A phenylalanine on one strand of the target, a GFA family protein from Actinomycetota, marks the site where a 72-residue minibinder lays its second helix. Nobody has made or tested any of these binders, so the structures and binding effects are all predictions.

Target sequence: MATLRGSCQCGGVRFELPDHFLSMSFCHCATCKKISGGVGTASGGVRTESIRLLAGEELVRTYQPEEGSAKTFCSVCGSNLFGSGWPNSEFTSVRLSAIDTPFEKRPDGHIYVRSLAAWETLPDDGLERFEAGRRS

Starting binder: GVHRHVENYDPAKMSRAELLGAREALLAKLAETEAKAEETGQTSEDDEDVMEYDWIIGFINKQLEEIEELLA

Predicted structure:
């Protein structure tokens, strides 16, 4: 199993995980646009125990909304790293944008397309589109 | 919660009888999780937290794939 390495922009947080994503999605919900500052997030689920922090645990901070999933980011540079789960849940969402190592697996769907902003279009990439979650 | 826990088998170290039992348990958990995911997917607001069901389903399916290869 290949090992992927990830980091925040400033390099203070560094981590690794196996190239073994349980599900991978592009998310277009309003929250994902706000935390990314753009068109949403690309994320993949892994078992939390498979993530190894190499540096910067003290720099990691979590925003937990009253409702919804936690958002975990570097407190120095703001890079969004994990969507939910880390370190206590069995599963963690990892932002693909934080992964430095090339890997071949790709998201196979767009979720929360009902929340697409007026200034956005979805790519013509043939991927399945879901109004909300994949079971919507 | 308890419903989100999924047993993490090591199929390469299991007998055929253990593999068959694990397959049965994983298929039951899969059906339960798919029903829950469908229910939640119709009521969720704009938030990515519903993806946890997709991760659980993915984890079950990866284990089933390995078990099926070993049983083949």
């Amino acid at each position: 199993m290949a090992t992927l390495r990830g980091s925040c922009q400033c390099g203070g947080v560094r981590f690794e995980l196996p190239d073994h994503f349980l599900s991978m999605s592009f998310c277009h919900c309003a929250t994902c646009k706000k935390i990314s500052g753009g068109v949403g997030t690309a994320s993949g689920g892994v078992r939390t125990e498979s993530i190894r922090l190499l540096a910067g645990e003290e720099l990691v901070r979590t925003y937990q909304p009253e409702e919804g999933s936690a958002k975990t980011f570097c407190s120095v540079c703001g890079s969004n790293l994990f969507g939910s789960g880390w370190p206590n849940s069995e599963f963690t969402s990892v932002r693909l944008s934080a992964i430095d190592t090339p890997f071949e697996k790709r998201p196979d769907g767009h979720i929360y397309v009902r929340s697409l902003a007026a200034w956005e279009t979805l790519p013509d990439d043939g991927l399945e589109r879901f109004e909300a979650g994949r079971r919507s | 919660g308890v419903h989100r826990h999924v047993e993490n088998y090591d199929p390469a170290k299991m007998s055929r009888a253990e593999l068959l039992g694990a397959r049965e348990a994983l298929l039951a958990k899969l059906a339960e999780t798919e029903a829950k995911a469908e229910e939640t997917g119709q009521t969720s607001e704009d938030d990515e937290d519903v993806m946890e069901y997709d991760w659980i389903i993915g984890f079950i399916n990866k284990q089933l794939e390995e078990i099926e290869e070993l049983l083949a």

Each mutant changes the binder and is compared with the working design, the best one so far.

## Mutant 1

Binder Trp55, in the second helix, lies against target Leu22, Ser23, Gly45, Phe91, Thr92 and Ser93. What does W55F do?

Predicted affinity is much higher, and this becomes the working design. Phe55 keeps most of those neighbours, exchanging target Thr92 for Gly44. A single ring probably fits this patch of strands more comfortably than the bulkier indole.

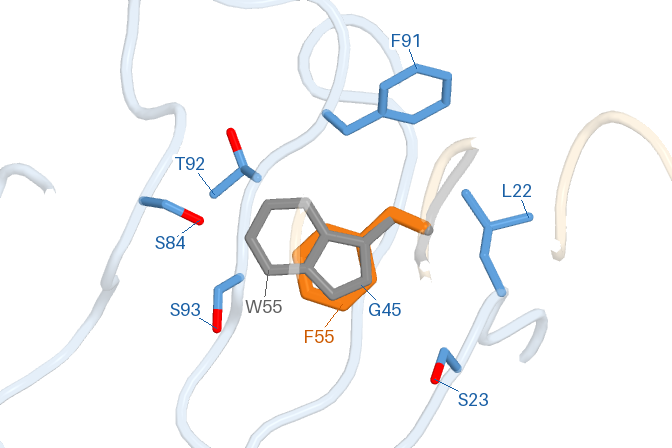
W55F, with the old side chain gray, the new one orange, and target residues including Leu22, Phe91 and Ser93 blue. In every panel, a dashed line is a polar contact in that particular model; only those that persist from model to model count as bonds in the text.

## Mutant 2

Binder Ser44, in the loop between the helices, grazes target Arg114, while Gly58 in the second helix grazes target Leu22. How does S44W+G58I fare?

It is predicted to bind worse and is dropped. Trp44 gains nothing, and although Ile58 rests on Leu22, binder Phe55 loses target Ser23 and Gly44. Added bulk may unseat the helix, but neither change is isolated.

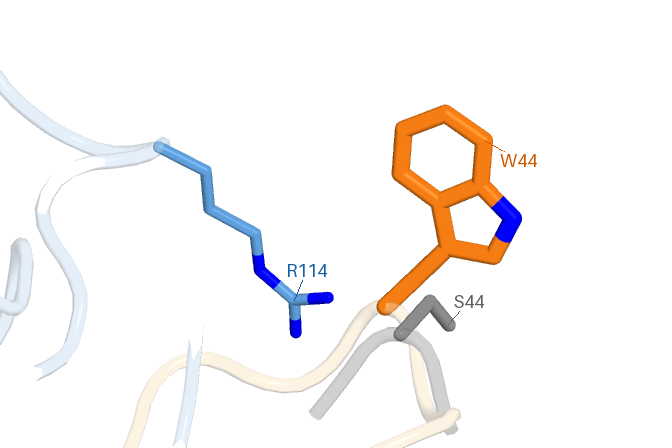
S44W beside target Arg114.

## Mutant 3

Ile57, in the binder's second helix, only just reaches target Arg135. What follows from I57Y?

Predicted affinity hardly moves, so Ile57 stays. The tyrosine hydrogen-bonds to Arg135, but binder Glu34 loses its salt bridge to that arginine, perhaps cancelling the gain.

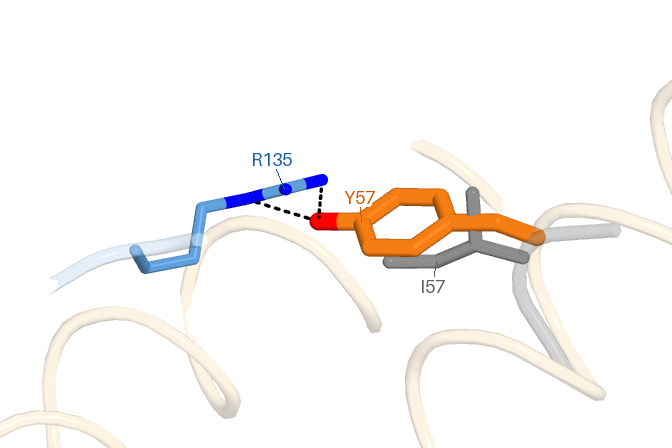
I57Y beside target Arg135.

## Mutant 4

On the same helix, binder Asp54 forms a salt bridge with target Arg134. What happens with D54Y?

The mutant is predicted to bind much more weakly and is discarded. Tyr54 lies against target Gly133 and Arg134 and hydrogen-bonds to the latter's backbone. A large neutral ring seems a poor substitute for a compact negative charge beside arginine.

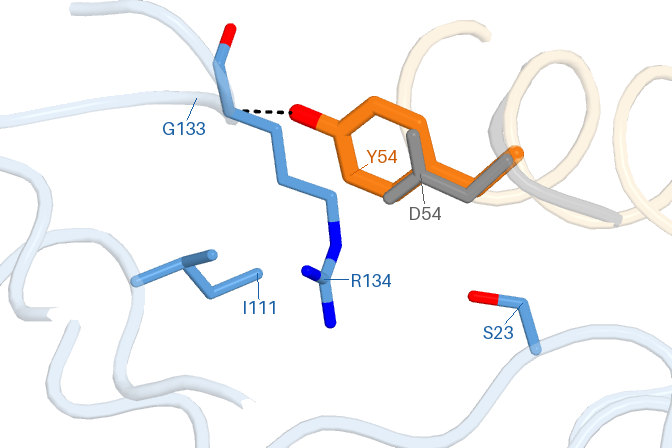
D54Y among target Ser23, Ile111, Gly133 and Arg134.

## Mutant 5

Binder Ile56 touches target Phe91, and Phe59, a helical turn later, meets target Leu22, Arg47 and Phe91. What is the effect of I56T+F59I?

The pair is predicted to be very harmful and is not kept. The complex cannot be modelled reliably, leaving no new contacts to inspect. Losing the broad ring at 59 is a plausible cause, though Thr56 may contribute.

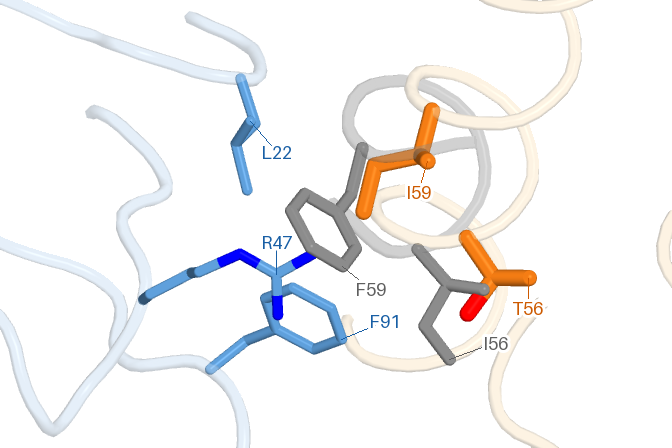
I56T+F59I with target Leu22, Arg47 and Phe91.

## Mutant 6

Binder Asp47 begins the second helix, touching target Gly68, hydrogen-bonding to Ser69 and Tyr112, and pairing with Lys71. How does D47S compare?

It is predicted to bind better and is carried forward. Ser47 settles against target Cys27, Cys29 and Tyr112, while binder Asp46 takes over contacts with Gly68 and Ser69. A small, uncharged residue probably lets the helix end sit closer to the cysteines.

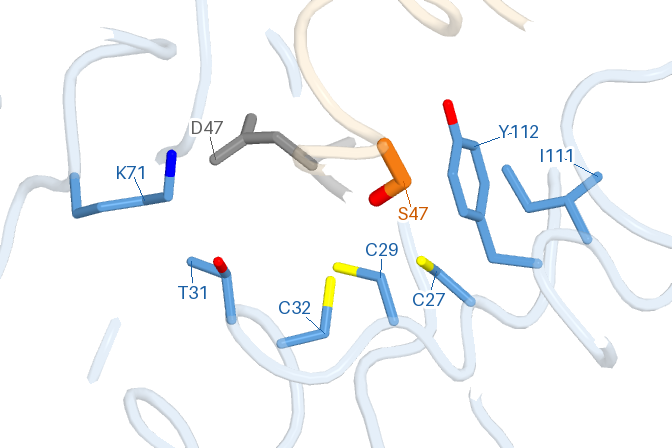
D47S near target Cys27, Cys29, Lys71 and Tyr112.

## Mutant 7

Near opposite ends of the second helix, binder Asp49 hydrogen-bonds to target Ser69, and binder Lys62 contacts target His20 and Leu22. Does D49H+K62D alter binding?

Predicted binding is about the same, and the working design stands. His49 merely brushes Ser69, while Asp62 keeps a hydrogen bond to His20. A salt bridge gained between binder Asp54 and target Arg135 may offset the losses.

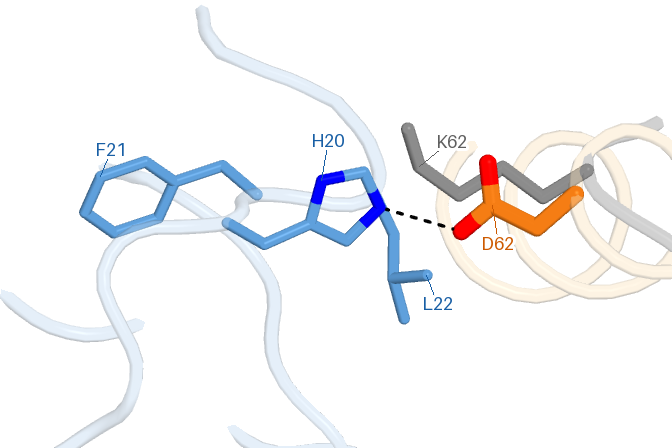
K62D with target His20, Phe21 and Leu22.

## Mutant 8

Val2, in the binder's N-terminal loop, makes glancing contact with target Ser89. What comes of V2A?

The change is predicted to be harmless, but is not adopted. Ala2 has no lasting contact with the target, suggesting that the valine contributes little.

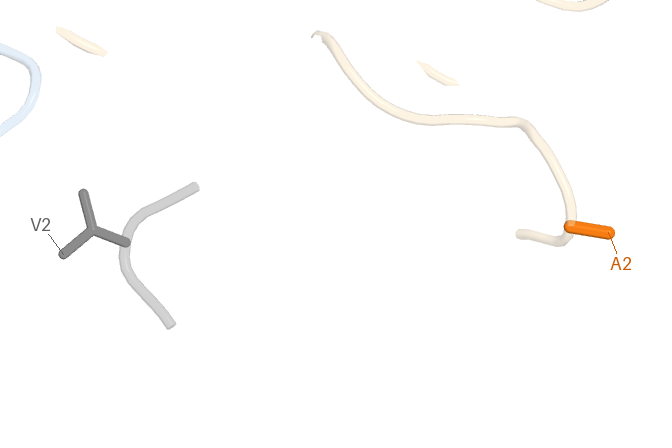
V2A, with the old binder laid onto the new pose and no target residue near enough to draw.

## Mutant 9

Binder loop residue Glu45 pairs with target Arg114, and binder Phe55 covers the strands around target Ser93. Where does E45P+F55Y leave the design?

Predicted affinity is essentially unchanged, and neither change is kept. Pro45 gives up the salt bridge, while Tyr55 retains most of the ring's packing and hydrogen-bonds to Ser93. The effects may be small or may cancel.

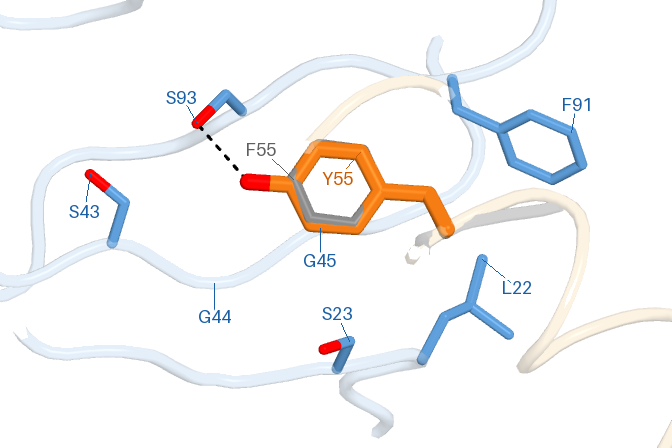
F55Y among target Leu22, Gly44, Phe91 and Ser93.

## Mutant 10

Midway along the second helix, binder Glu52 skims target Ser84 and Ser89, and binder Ile56 leans on target Phe91. What does E52Q+I56A do?

This mutant is predicted to bind more tightly and becomes the working design. Gln52 hydrogen-bonds to Ser84 and the Phe91 backbone, while Ala56 still reaches Phe91. An amide can donate hydrogen bonds where a carboxylate cannot, which may explain the gain, although the alanine could share the credit.

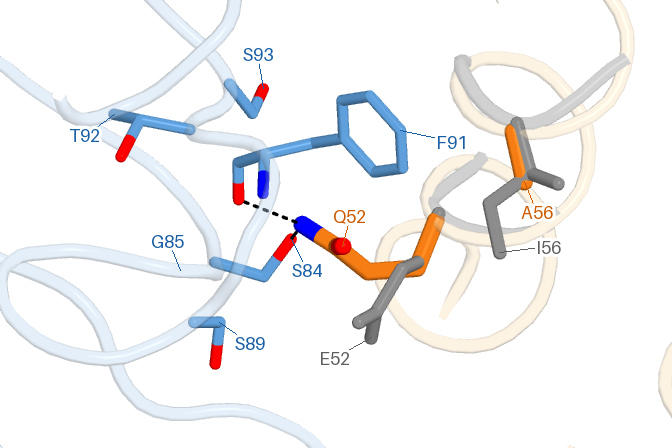
E52Q+I56A near target Ser84, Ser89 and Phe91.

## Mutant 11

Binder loop residue Asp46 pairs with target Lys71 and hydrogen-bonds to the Ser69 backbone, while binder Gln52 links target Ser84 and Phe91. How does D46R+Q52N fare?

Predicted affinity is lower, so both changes are dropped. Arg46 and Asn52 make only faint contacts. Arginine probably suits the nearby lysine poorly, and asparagine may be too short to reach the glutamine's partners.

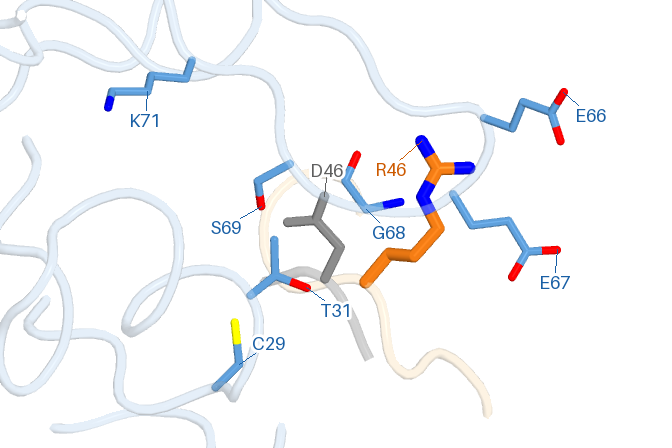
D46R near target Glu67, Gly68, Ser69 and Lys71.

## Mutant 12

Binder Ser47 sits against target Cys27, Cys29 and Tyr112, and binder Lys62 against target His20 and Leu22. What results from S47G+K62D?

The pair is predicted to be helpful, and both changes are kept. Gly47 lightly touches the same neighbours and target Ile111, Asp62 hydrogen-bonds to His20, and binder Asp54 regains a salt bridge with target Arg134. Since K62D brings no predicted gain alongside D49H, the snug fit of glycine is the likelier cause, though it is not isolated.

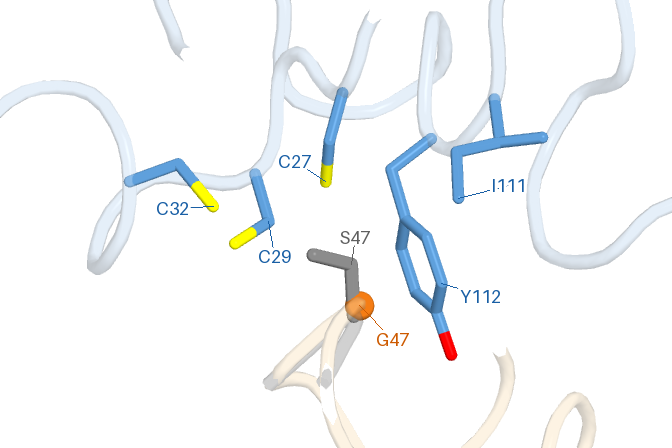
S47G among target Cys27, Cys29, Cys32, Ile111 and Tyr112.

## Mutant 13

In the second helix, binder Glu48 pairs with target Arg95 and hydrogen-bonds to Ser84 and Ser93, a serine that binder Phe55 also touches. What about E48D+F55Y?

It is predicted to bind about equally well and is set aside. Asp48 forms salt bridges with target Lys71 and Arg95, and Tyr55 now supplies the hydrogen bond to Ser93. Keeping the charge may matter more than side-chain length at 48.

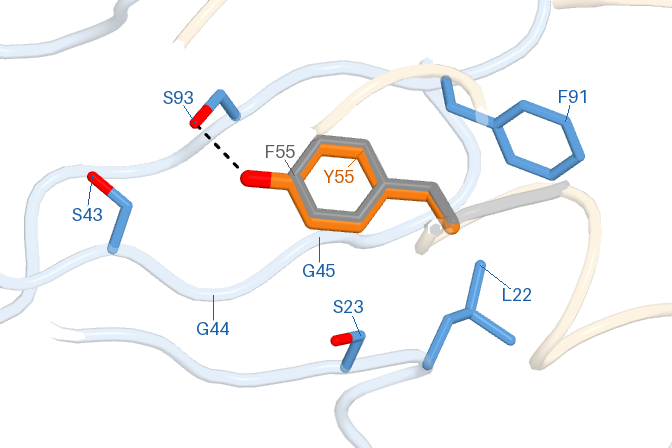
F55Y with target Ser23, Gly45, Phe91 and Ser93.

## Mutant 14

Ala37, in the binder's first helix, grazes target Arg135, while binder Gly47 lies by target Cys27 and Cys29. What happens with A37M+G47N?

Predicted affinity is far lower, and the mutant is discarded. Met37 reaches target Arg134, but Asn47 leaves the cysteines, and the adjoining binder backbone loses hydrogen bonds to target Tyr112 and Arg114. Crowding at 47 would fit the pattern of aspartate, serine and glycine there, though Met37 cannot be cleared.

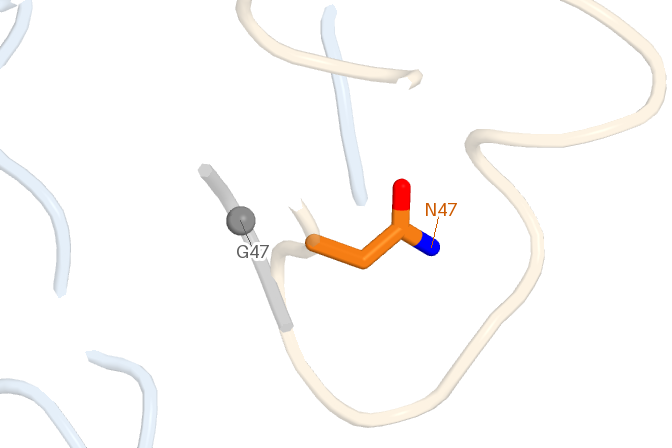
G47N, with the old binder laid onto the new pose and no target residue within drawing range.

## Mutant 15

From the first helix, binder Glu34 brushes target Arg135 and binder Glu38 rests against it. Does E34M+E38T make a difference?

Predicted binding stays level, and the glutamates remain. Met34 now lies against Arg135 while Thr38 scarcely reaches it, so one contact apparently replaces another.

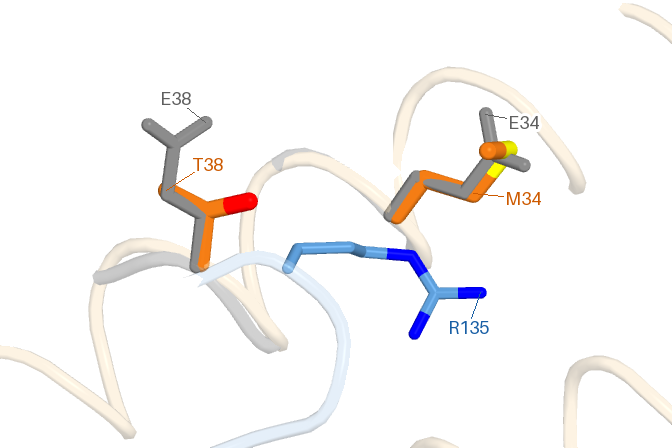
E34M+E38T beside target Arg135.

## Mutant 16

Val50 and Met51, in the binder's second helix, touch target Tyr112 and Ile111 respectively. How does V50F+M51L compare?

The pair is predicted to be harmless but is not carried forward. Phe50 meets target Ile111, Gly133 and Arg134, and Leu51 stays on Ile111. This patch seems to accept several hydrophobic shapes.

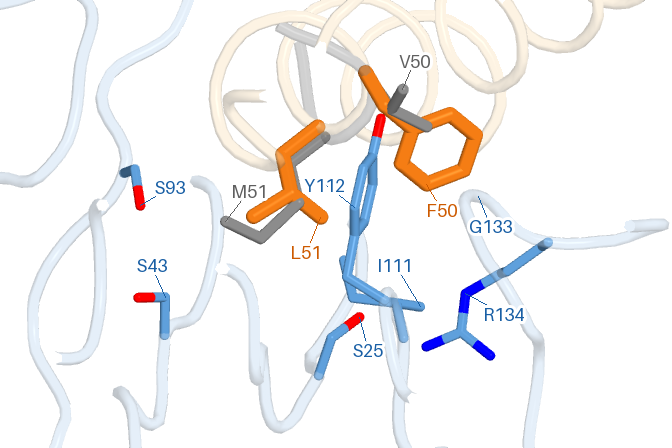
V50F+M51L near target Ile111, Tyr112, Gly133 and Arg134.

## Mutant 17

The backbone of binder Ser44 hydrogen-bonds to target Tyr112, and binder Gly58 just meets target Leu22. What follows from S44V+G58Y?

It is predicted to bind more weakly and is dropped. Val44 keeps the backbone bond and Tyr58 lies against target Leu22 and Ser23, so the contacts do not explain the result. As in mutant 2, either position could be responsible.

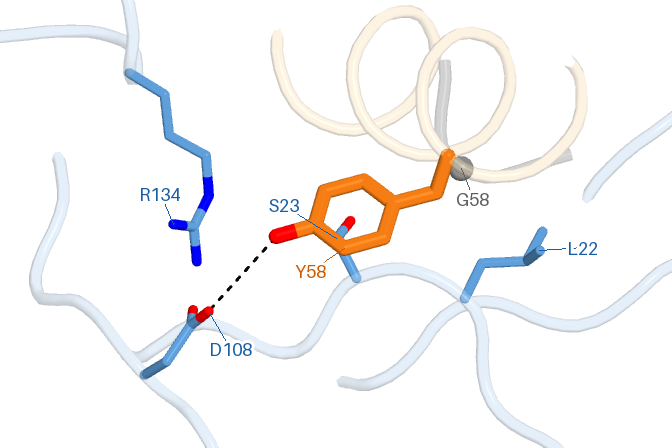
G58Y with target Leu22, Ser23, Asp108 and Arg134.

## Mutant 18

Binder Gly41, in the first helix, makes a backbone hydrogen bond to target Arg114, and binder Ala56 touches target Phe91. What does G41S+A56S do?

Predicted affinity is about the same, leaving the working design in place. Ser41 bonds instead to the backbone of target Gly133, and Ser56 still meets Phe91. Both sites appear to have room for a hydroxyl.

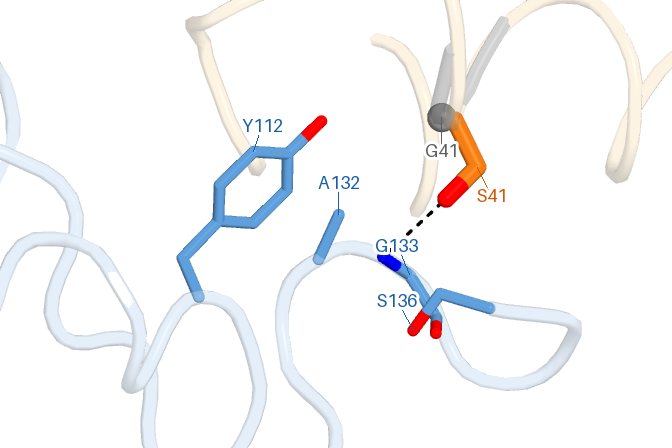
G41S near target Tyr112, Ala132, Gly133 and Ser136.

## Mutant 19

Arg4, in the binder's N-terminal loop, lightly contacts target Arg47 and Glu90. What is the effect of R4V?

The mutant is predicted to bind better and is kept. Val4 only skims target Glu90 and Phe91, but binder His3 and His5 gain hydrogen bonds to target Ser89 and Glu90 respectively. Removing a long, positive side chain near Arg47 may help the loop settle.

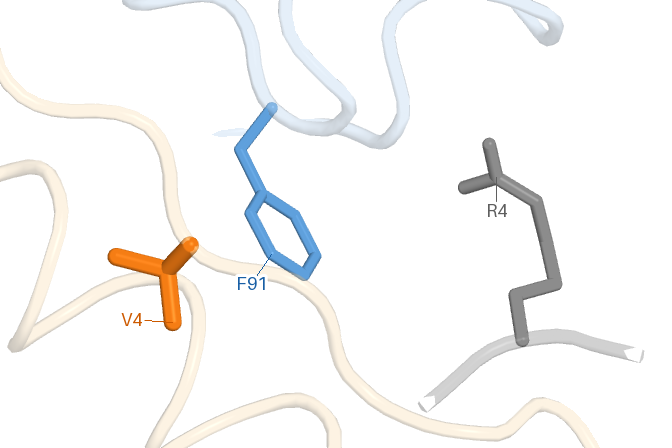
R4V near target Phe91, with the old binder laid onto the new pose.

## The resulting binder

The best design carries R4V+D47G+E52Q+W55F+I56A+K62D and is predicted to bind far better than the start.

Final sequence: GVHVHVENYDPAKMSRAELLGAREALLAKLAETEAKAEETGQTSEDGEDVMQYDFAIGFINDQLEEIEELLA

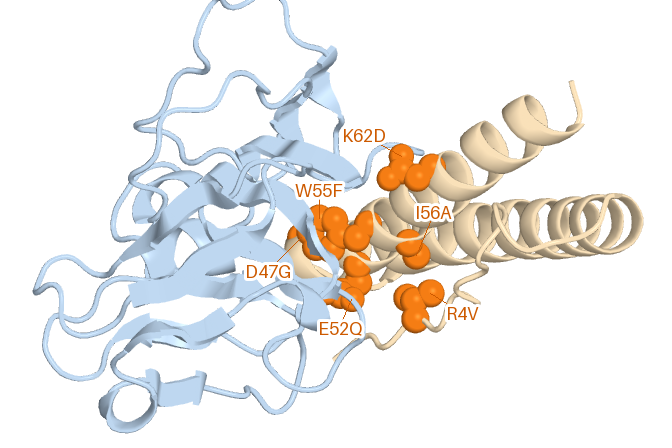
The whole final complex, with the target pale blue, the binder pale orange and side chains that differ from the start as orange spheres.

The predictions favor a binder helix with aromatic rings at 55 and 59 over target Leu22 and Phe91, with phenylalanine preferred to tryptophan at 55. Beside them, they favor glutamine at 52 together with a small residue at 56, hydrophobic residues at 50 and 51, and a tiny residue at 47 by the target's cysteines. Binder acids at 46, 48 and 54 complement target Lys71, Arg95 and Arg134, and valine is preferred to arginine at binder position 4.

They argue against tyrosine at binder position 54. With less certainty, because these changes come in pairs, they also disfavor losing the ring at 59, enlarging 47, reversing the charge at 46 while shortening 52, and adding bulk at both 44 and 58.